Interviewer: The target is an AraC-type transcriptional regulator from Klebsiella pneumoniae, with this sequence: MLANDWRQPANQLTLSAASSLLLTHLIQHYSTVQWRLPTVTGGLAPGVKRHVLAWIDAHLDQPLTLADLAQQAGLSEFHFARMFRQSLNMAPHQYVMQQRMAKAQNLICHSALPLTEIALACGFSSPSHFSHRVKAATGLTPSQLRAAQRG

The starting minibinder is: GPPEYVDRMLELLEALYERSGGRHSEEARALYQDIARHRDTADAATFDRFAGRILEYAAQYVGLSDEEYDALMDALAVLVARFDEALRARQ

Backbone model:
């Protein structure tokens, strides 16, 4: 019997570190290749940006996919994601979630709508997920945040 | 030809999934299977779509730093450009 037993917890940690090094290596390899891509500067054209952001704000209560947003911009999905990142300094999904949370906080603080209706209006299908996201963003549950508005 | 670039894209997705700690396996598996089904048949539009979906997967589930996310975006841009070039050379 060979005595080459690898201790599994240390091996799993080592494998996780090796996976991280592999990802870094692949990214560095492809990002350091001297390749001239079509220059994409300035991000989304101002009119396109305005349209896409307005469309997002109007549809926060619905599932929004990268394909849906790219279609509104008249761009392919990958090109849209790149242009959006350059214009907004965040991924499209991150922007959508930011806007949903801003809308939720405004409605919690400035309306009498039931909290369940606010969650739905902001695209949350789970009351517990909604409460968790609000608490993570504000430090307060939706009920606590509403109560605190009495200032 | 183009299959080798699809294989590189699948390798990136696998690395991202492992970086996530294996979380959200249904999302990763569904994307992996969809890409793999097109290994030999993807056109330029299909390959671009998959690159975008990998970026969104990473943004939602992987927790990359801003620098890592931008490096991933650059790597995918190179793959998209090389795939398109290789596809045109086959015509």
């Amino acid at each position: 019997m060979l005595a080459n037993d690898w201790r599994q917890p240390a091996n799993q940690l080592t494998l996780s570190a090796a996976s991280s090094l592999l990802l870094t290596h692949l990214i560095q390899h492809y990002s350091t290749v001297q390749w001239r891509l079509p220059t994409v500067t300035g991000g989304l054209a101002p009119g396109v940006k305005r349209h896409v952001l307005a469309w997002i704000d109007a549809h926060l209560d619905q599932p929004l996919t990268l394909a849906d947003l790219a279609q509104q911009a008249g761009l392919s999905e990958f090109h849209f994601a790149r242009m959006f990142r350059q214009s907004l300094n965040m991924a499209p999904h991150q922007y959508v979630m930011q806007q949903r949370m801003a809308k939720a906080q405004n409605l919690i603080c400035h309306s009498a709508l039931p909290l369940t209706e606010i969650a739905l209006a902001c695209g949350f299908s789970s009351p517990s997920h909604f409460s968790h996201r609000v608490k993570a963003a504000t430090g307060l549950t939706p009920s606590q945040l509403r109560a605190a508005q009495r200032g | 030809g183009p299959p080798e670039y699809v294989d590189r894209m699948l390798e990136l997705l696998e690395a991202l999934y492992e970086r996530s700690g294996g979380r959200h396996s249904e999302e990763a598996r569904a994307l992996y299977q969809d890409i793999a089904r097109h290994r030999d048949t993807a056109d330029a539009a299909t390959f671009d779509r998959f690159a975008g979906r990998i970026l969104e997967y990473a943004a939602q589930y992987v927790g990359l730093s801003d620098e890592e996310y931008d490096a991933l975006m650059d790597a995918l841009a190179v793959l998209v450009a090389r795939f398109d070039e290789a596809l045109r050379a086959r015509q």

Designer: None of these binders has been made or tested; all structures and binding effects are predictions.

Interviewer: Is D74H+L76K likely to harm binding? In the binder's fourth helix, D74 rests against target S31 and L76 against target F78.

Designer: Yes, it is predicted to be very harmful. The variant has no reliable placement on the target. A lysine charge beside the hydrophobic F78 ring may be costly, but either replacement could be responsible.

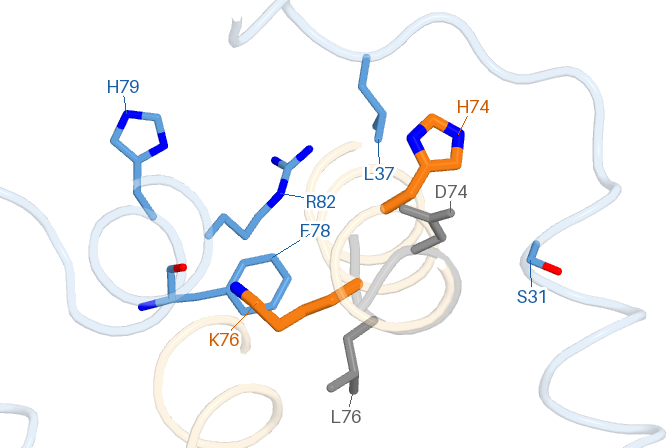
D74H+L76K laid onto the reference pose near target S31, L37, F78, H79 and R82, with old side chains gray, new ones orange and target residues blue. Here and below, any dashes link polar atoms that lie close in one sampled model; the text follows the consensus of the predictions, so the two can differ.

Interviewer: Binder L64, in a loop, only grazes target L23. Would L64K strengthen the grip?

Designer: No, the predicted grip weakens. Lysine finds no stable partner and the binder shifts. Its Y69 gains target A91, but its L16 and R19 lose target L23, and its R49 loses target E77. The leucine may help hold the helices in position.

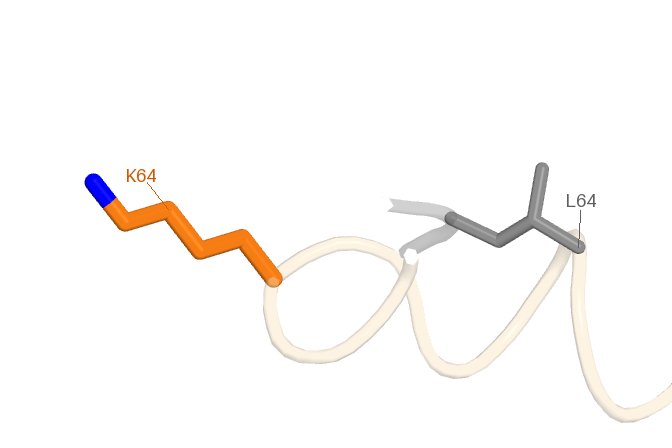
L64K, with the old binder laid onto the new pose and no target residue near enough to draw.

Interviewer: R8, in the binder's first helix, lies against target Y30. Would it bind better or worse after R8E?

Designer: Neither; predicted binding is similar. Glutamate makes no lasting contact, and binder A15 and R19 lose target L23, while binder V78 gains target L37. The arginine's contact seems dispensable.

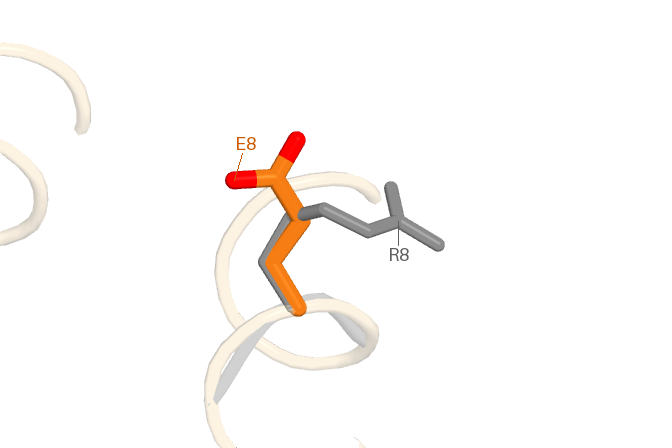
R8E, with the old binder overlaid on the new pose and no target residue within drawing range.

Interviewer: Does E56K+M73I make this a weaker binder? Its E56, in helix three, touches target L66, and its M73, in helix four, lies against target R82 and R85.

Designer: Yes, a far weaker one in the prediction. No trustworthy pose emerges. Isoleucine branches close to the backbone and may fit poorly where flexible methionine sits, though I cannot separate its effect from the lysine's.

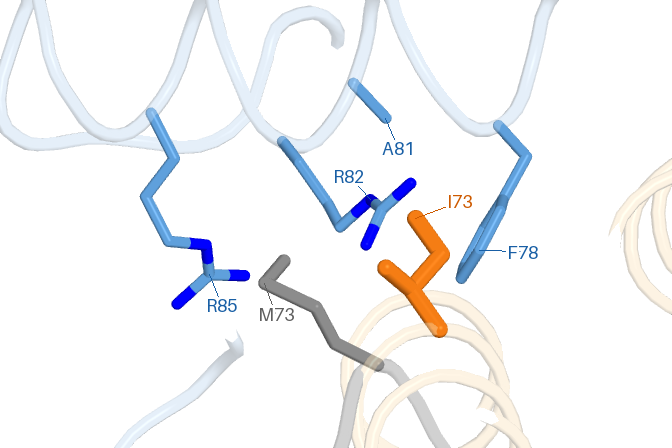
M73I with target F78, A81, R82 and R85.

Interviewer: Binder A71, in helix four, touches target I27. Is A71R likely to be harmful?

Designer: No, it is predicted to be neutral. Arginine touches the same residue, which suggests room for a longer side chain but little to gain from one.

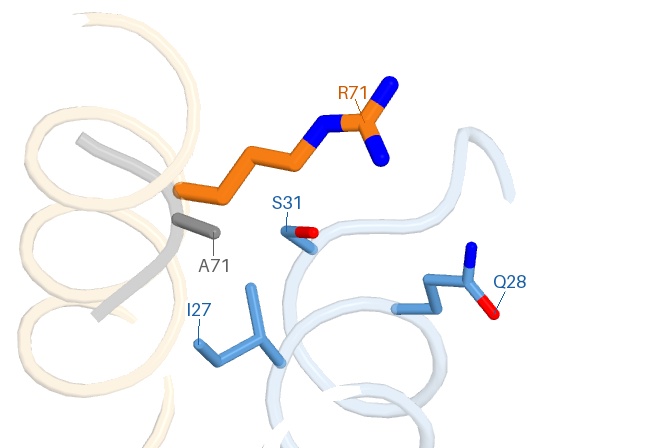
A71R beside target I27, Q28 and S31.

Interviewer: Further along that helix, L79 sits against target Y30. Would L79Y tighten the grip?

Designer: No, computed binding stays roughly where it is. The tyrosine makes no consistent contact, and binder R8 also loses target Y30. The contacts don't explain why these losses cost so little.

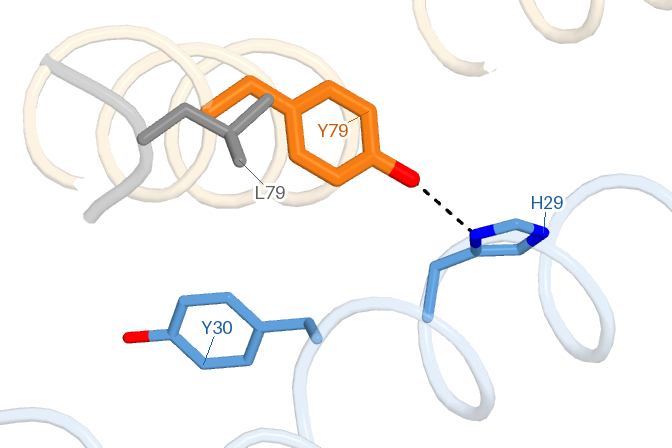
L79Y near target H29 and Y30.

Interviewer: Is binding better or worse after E14R+M73L? Binder E14, in helix one, has no regular partner on the target, and binder M73 touches target R82 and R85.

Designer: Better, by the prediction, so this variant replaces the starting design as the reference. Binder R14 reaches target W6, while L73 nestles among target F78, A81, R82 and R85. Binder A28, E56 and A59 gain target W6, T65 and H93, respectively. Binder R49 and Q60 lose contacts, and binder D48 loses its hydrogen bond to the target F78 backbone. Leucine plausibly fills its site more snugly, but either replacement could supply the gain.

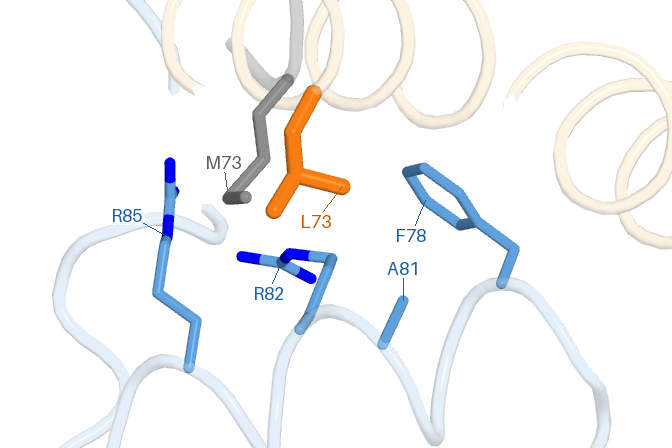
M73L among target F78, A81, R82 and R85.

Interviewer: Binder E56 now touches target T65 and sits near another negative charge, target E77. Can you tell me whether E56R makes the binder weaker?

Designer: Not weaker; it is predicted to be stronger, in fact, and E56R joins the reference. Arginine lies against target L66, A67 and E77, forming a salt bridge with E77. Turning repulsion into attraction is the likely reason. The earlier E56K also brings a positive charge, so M73I becomes the likelier culprit in that pair, although lysine need not behave like arginine.

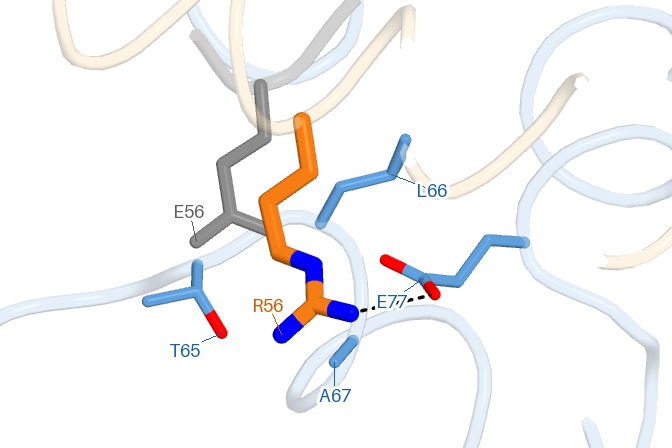
E56R with target T65, L66, A67 and E77.

Interviewer: Binder D70, in helix four, makes a salt bridge and a backbone hydrogen bond with target R85. Is D70N likely to hurt binding?

Designer: No, it is predicted to help, and it is carried into the reference. Asparagine keeps the hydrogen bond and gives up the salt bridge, so the contacts alone don't explain the gain. Perhaps a neutral amide costs less to withdraw from water than a charged carboxylate.

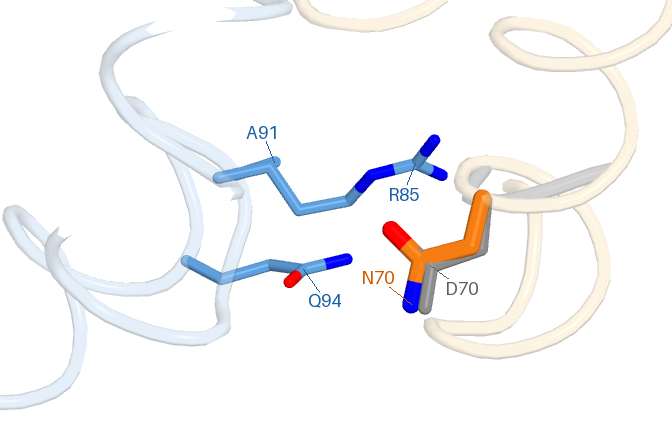
D70N near target R85, A91 and Q94.

Interviewer: Binder L76 now only brushes target F78. Would L76M strengthen the hold?

Designer: No, the modelled hold is about the same. Methionine does settle against the ring, but binder L73 loses it, while binder D66 loses a hydrogen bond to target Q94 and binder D74 loses target L37. The gain and losses may cancel.

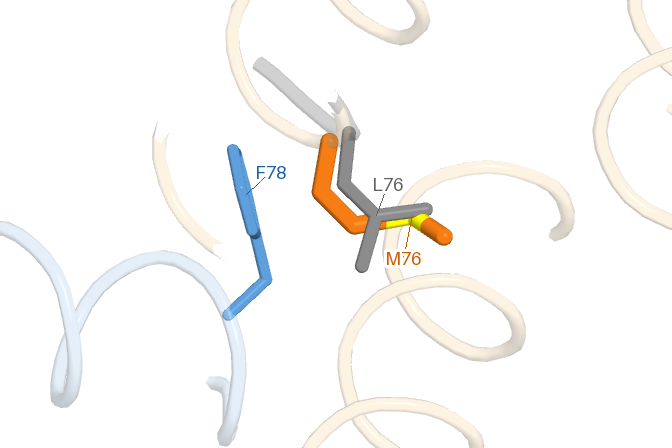
L76M beside target F78.

Interviewer: Binder L73 sits among target F78, A81, R82 and R85. Would binding be better or worse with L73W?

Designer: Far worse, according to the prediction. The binder no longer has a dependable pose. Tryptophan is probably too bulky for a site that accommodates leucine or methionine.

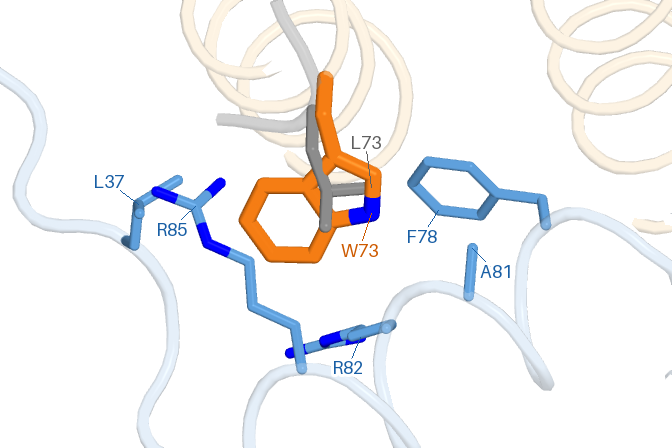
L73W with target L37, F78, A81, R82 and R85.

Interviewer: Y32, in the binder's second helix, touches target L2. Does Y32D give a weaker binder?

Designer: Not weaker, just about equivalent in the prediction. Aspartate has no persistent contact, so the packing against target L2 seems to contribute little.

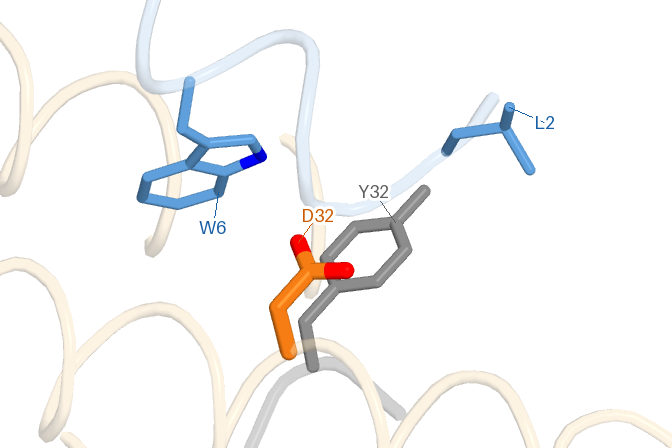
Y32D near target L2 and W6.

Interviewer: Binder Y69, in helix four, rests on target A91 and H93. Is Y69L likely to do harm?

Designer: Yes, the predicted harm is large. Leucine keeps target A91 but trades H93 for Q94. Binder L55, L76 and V78 gain contacts with target L66, F78 and Y30, respectively, without rescuing it. The flat tyrosine ring probably fits against the histidine in a way leucine cannot.

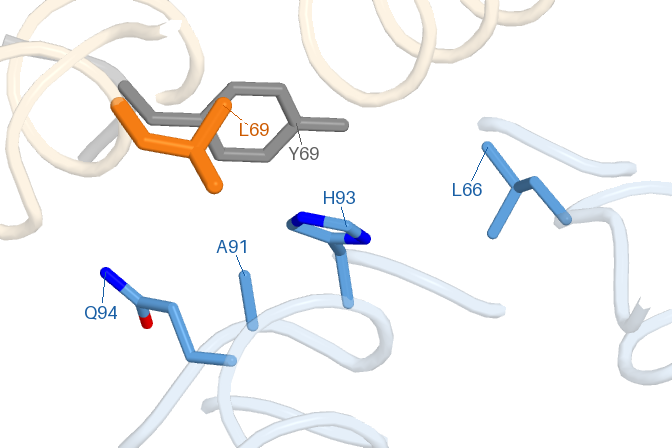
Y69L with target L66, A91, H93 and Q94.

Interviewer: Would Y17M+A75M improve the grip? Binder Y17, in helix one, touches target W6, and binder A75, in helix four, just skims target I27, Y30 and S31.

Designer: No, the expected grip hardly moves. Binder M17 lets go of target W6, while binder M75 fits against target L26, I27 and Y30. One replacement may offset the other, or neither may matter much.

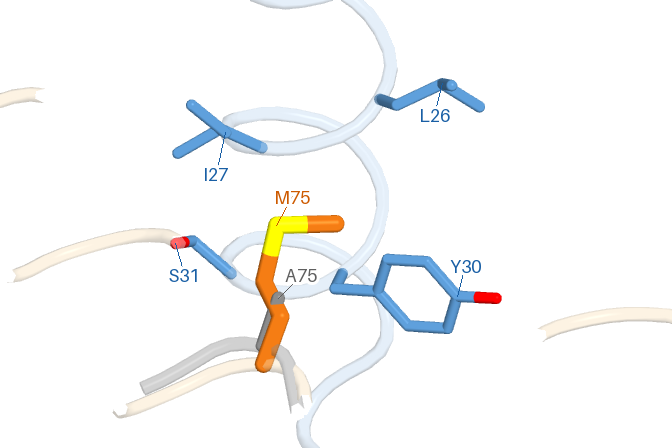
A75M among target L26, I27, Y30 and S31.

Interviewer: In the current reference, binder R14 makes only glancing contact with target D5. Is binding better or worse after R14P?

Designer: Neither, it is predicted to be similar. Proline touches target W6 and appears tolerated despite its tendency to disturb helices. Arginine therefore seems unnecessary here, hinting that M73L matters more in E14R+M73L.

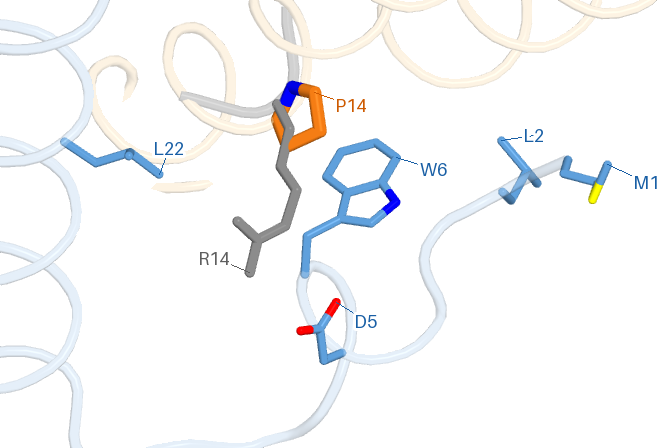
R14P near target M1, L2, D5, W6 and L22.

Interviewer: The reference still has Y69 against target A91 and H93. Does Y69N make it a weaker binder?

Designer: Yes, it is predicted to be weaker. Asparagine only just reaches target H93 and Q94, though binder V78 gains target Y30. With both a polar and a hydrophobic replacement falling short, the ring's size and shape probably matter. The contacts don't explain why leucine costs more.

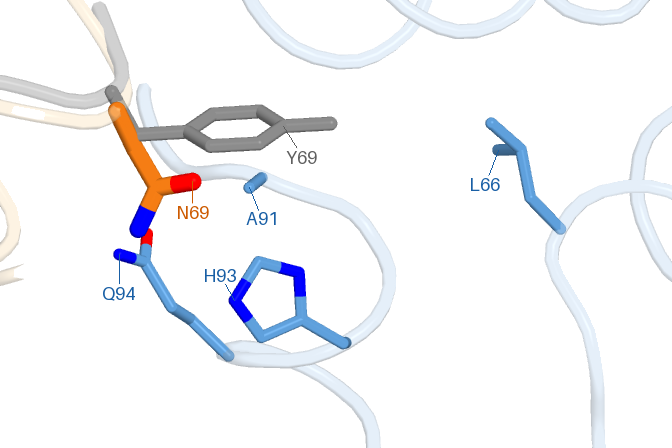
Y69N with target L66, A91, H93 and Q94.

Interviewer: Which design comes out best overall?

Designer: The one carrying E14R+E56R+D70N+M73L. It is predicted to bind far better than the start, and its interface is modelled with confidence.

Its sequence is: GPPEYVDRMLELLRALYERSGGRHSEEARALYQDIARHRDTADAATFDRFAGRILRYAAQYVGLSDEEYNALLDALAVLVARFDEALRARQ

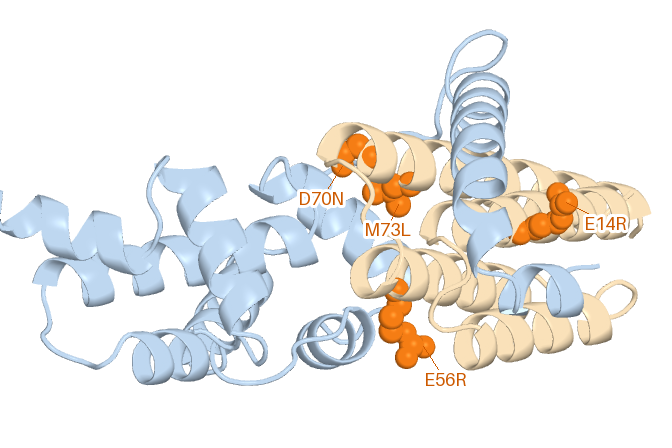
The whole final complex, with the target pale blue, the binder pale orange and the side chains of E14R+E56R+D70N+M73L as orange spheres.

Interviewer: What does this target want from a binder?

Designer: The predictions favor an interface carried mainly by binder helices three and four. Target F78 is surrounded by binder A51, L55, L73 and V80, all hydrophobic, along with binder D48, which hydrogen-bonds to target S76. Binder helix one adds packing on target L23, and the far end of helix four covers target W35.

Within that frame, they favor a medium-sized hydrophobic side chain, leucine, at binder position 73, and tyrosine at 69 against target A91 and H93. They prefer arginine at binder position 56, opposite target E77, and neutral asparagine over aspartate at 70, beside target R85.

They argue against tryptophan at binder position 73, leucine or asparagine at 69, and lysine at loop position 64, as well as the pairs D74H+L76K and E56K+M73I. Binder positions 8, 14, 32, 71 and 79 tolerate the replacements tried, so predicted binding seems to depend more on shape and charge at a few sites than on keeping every contact.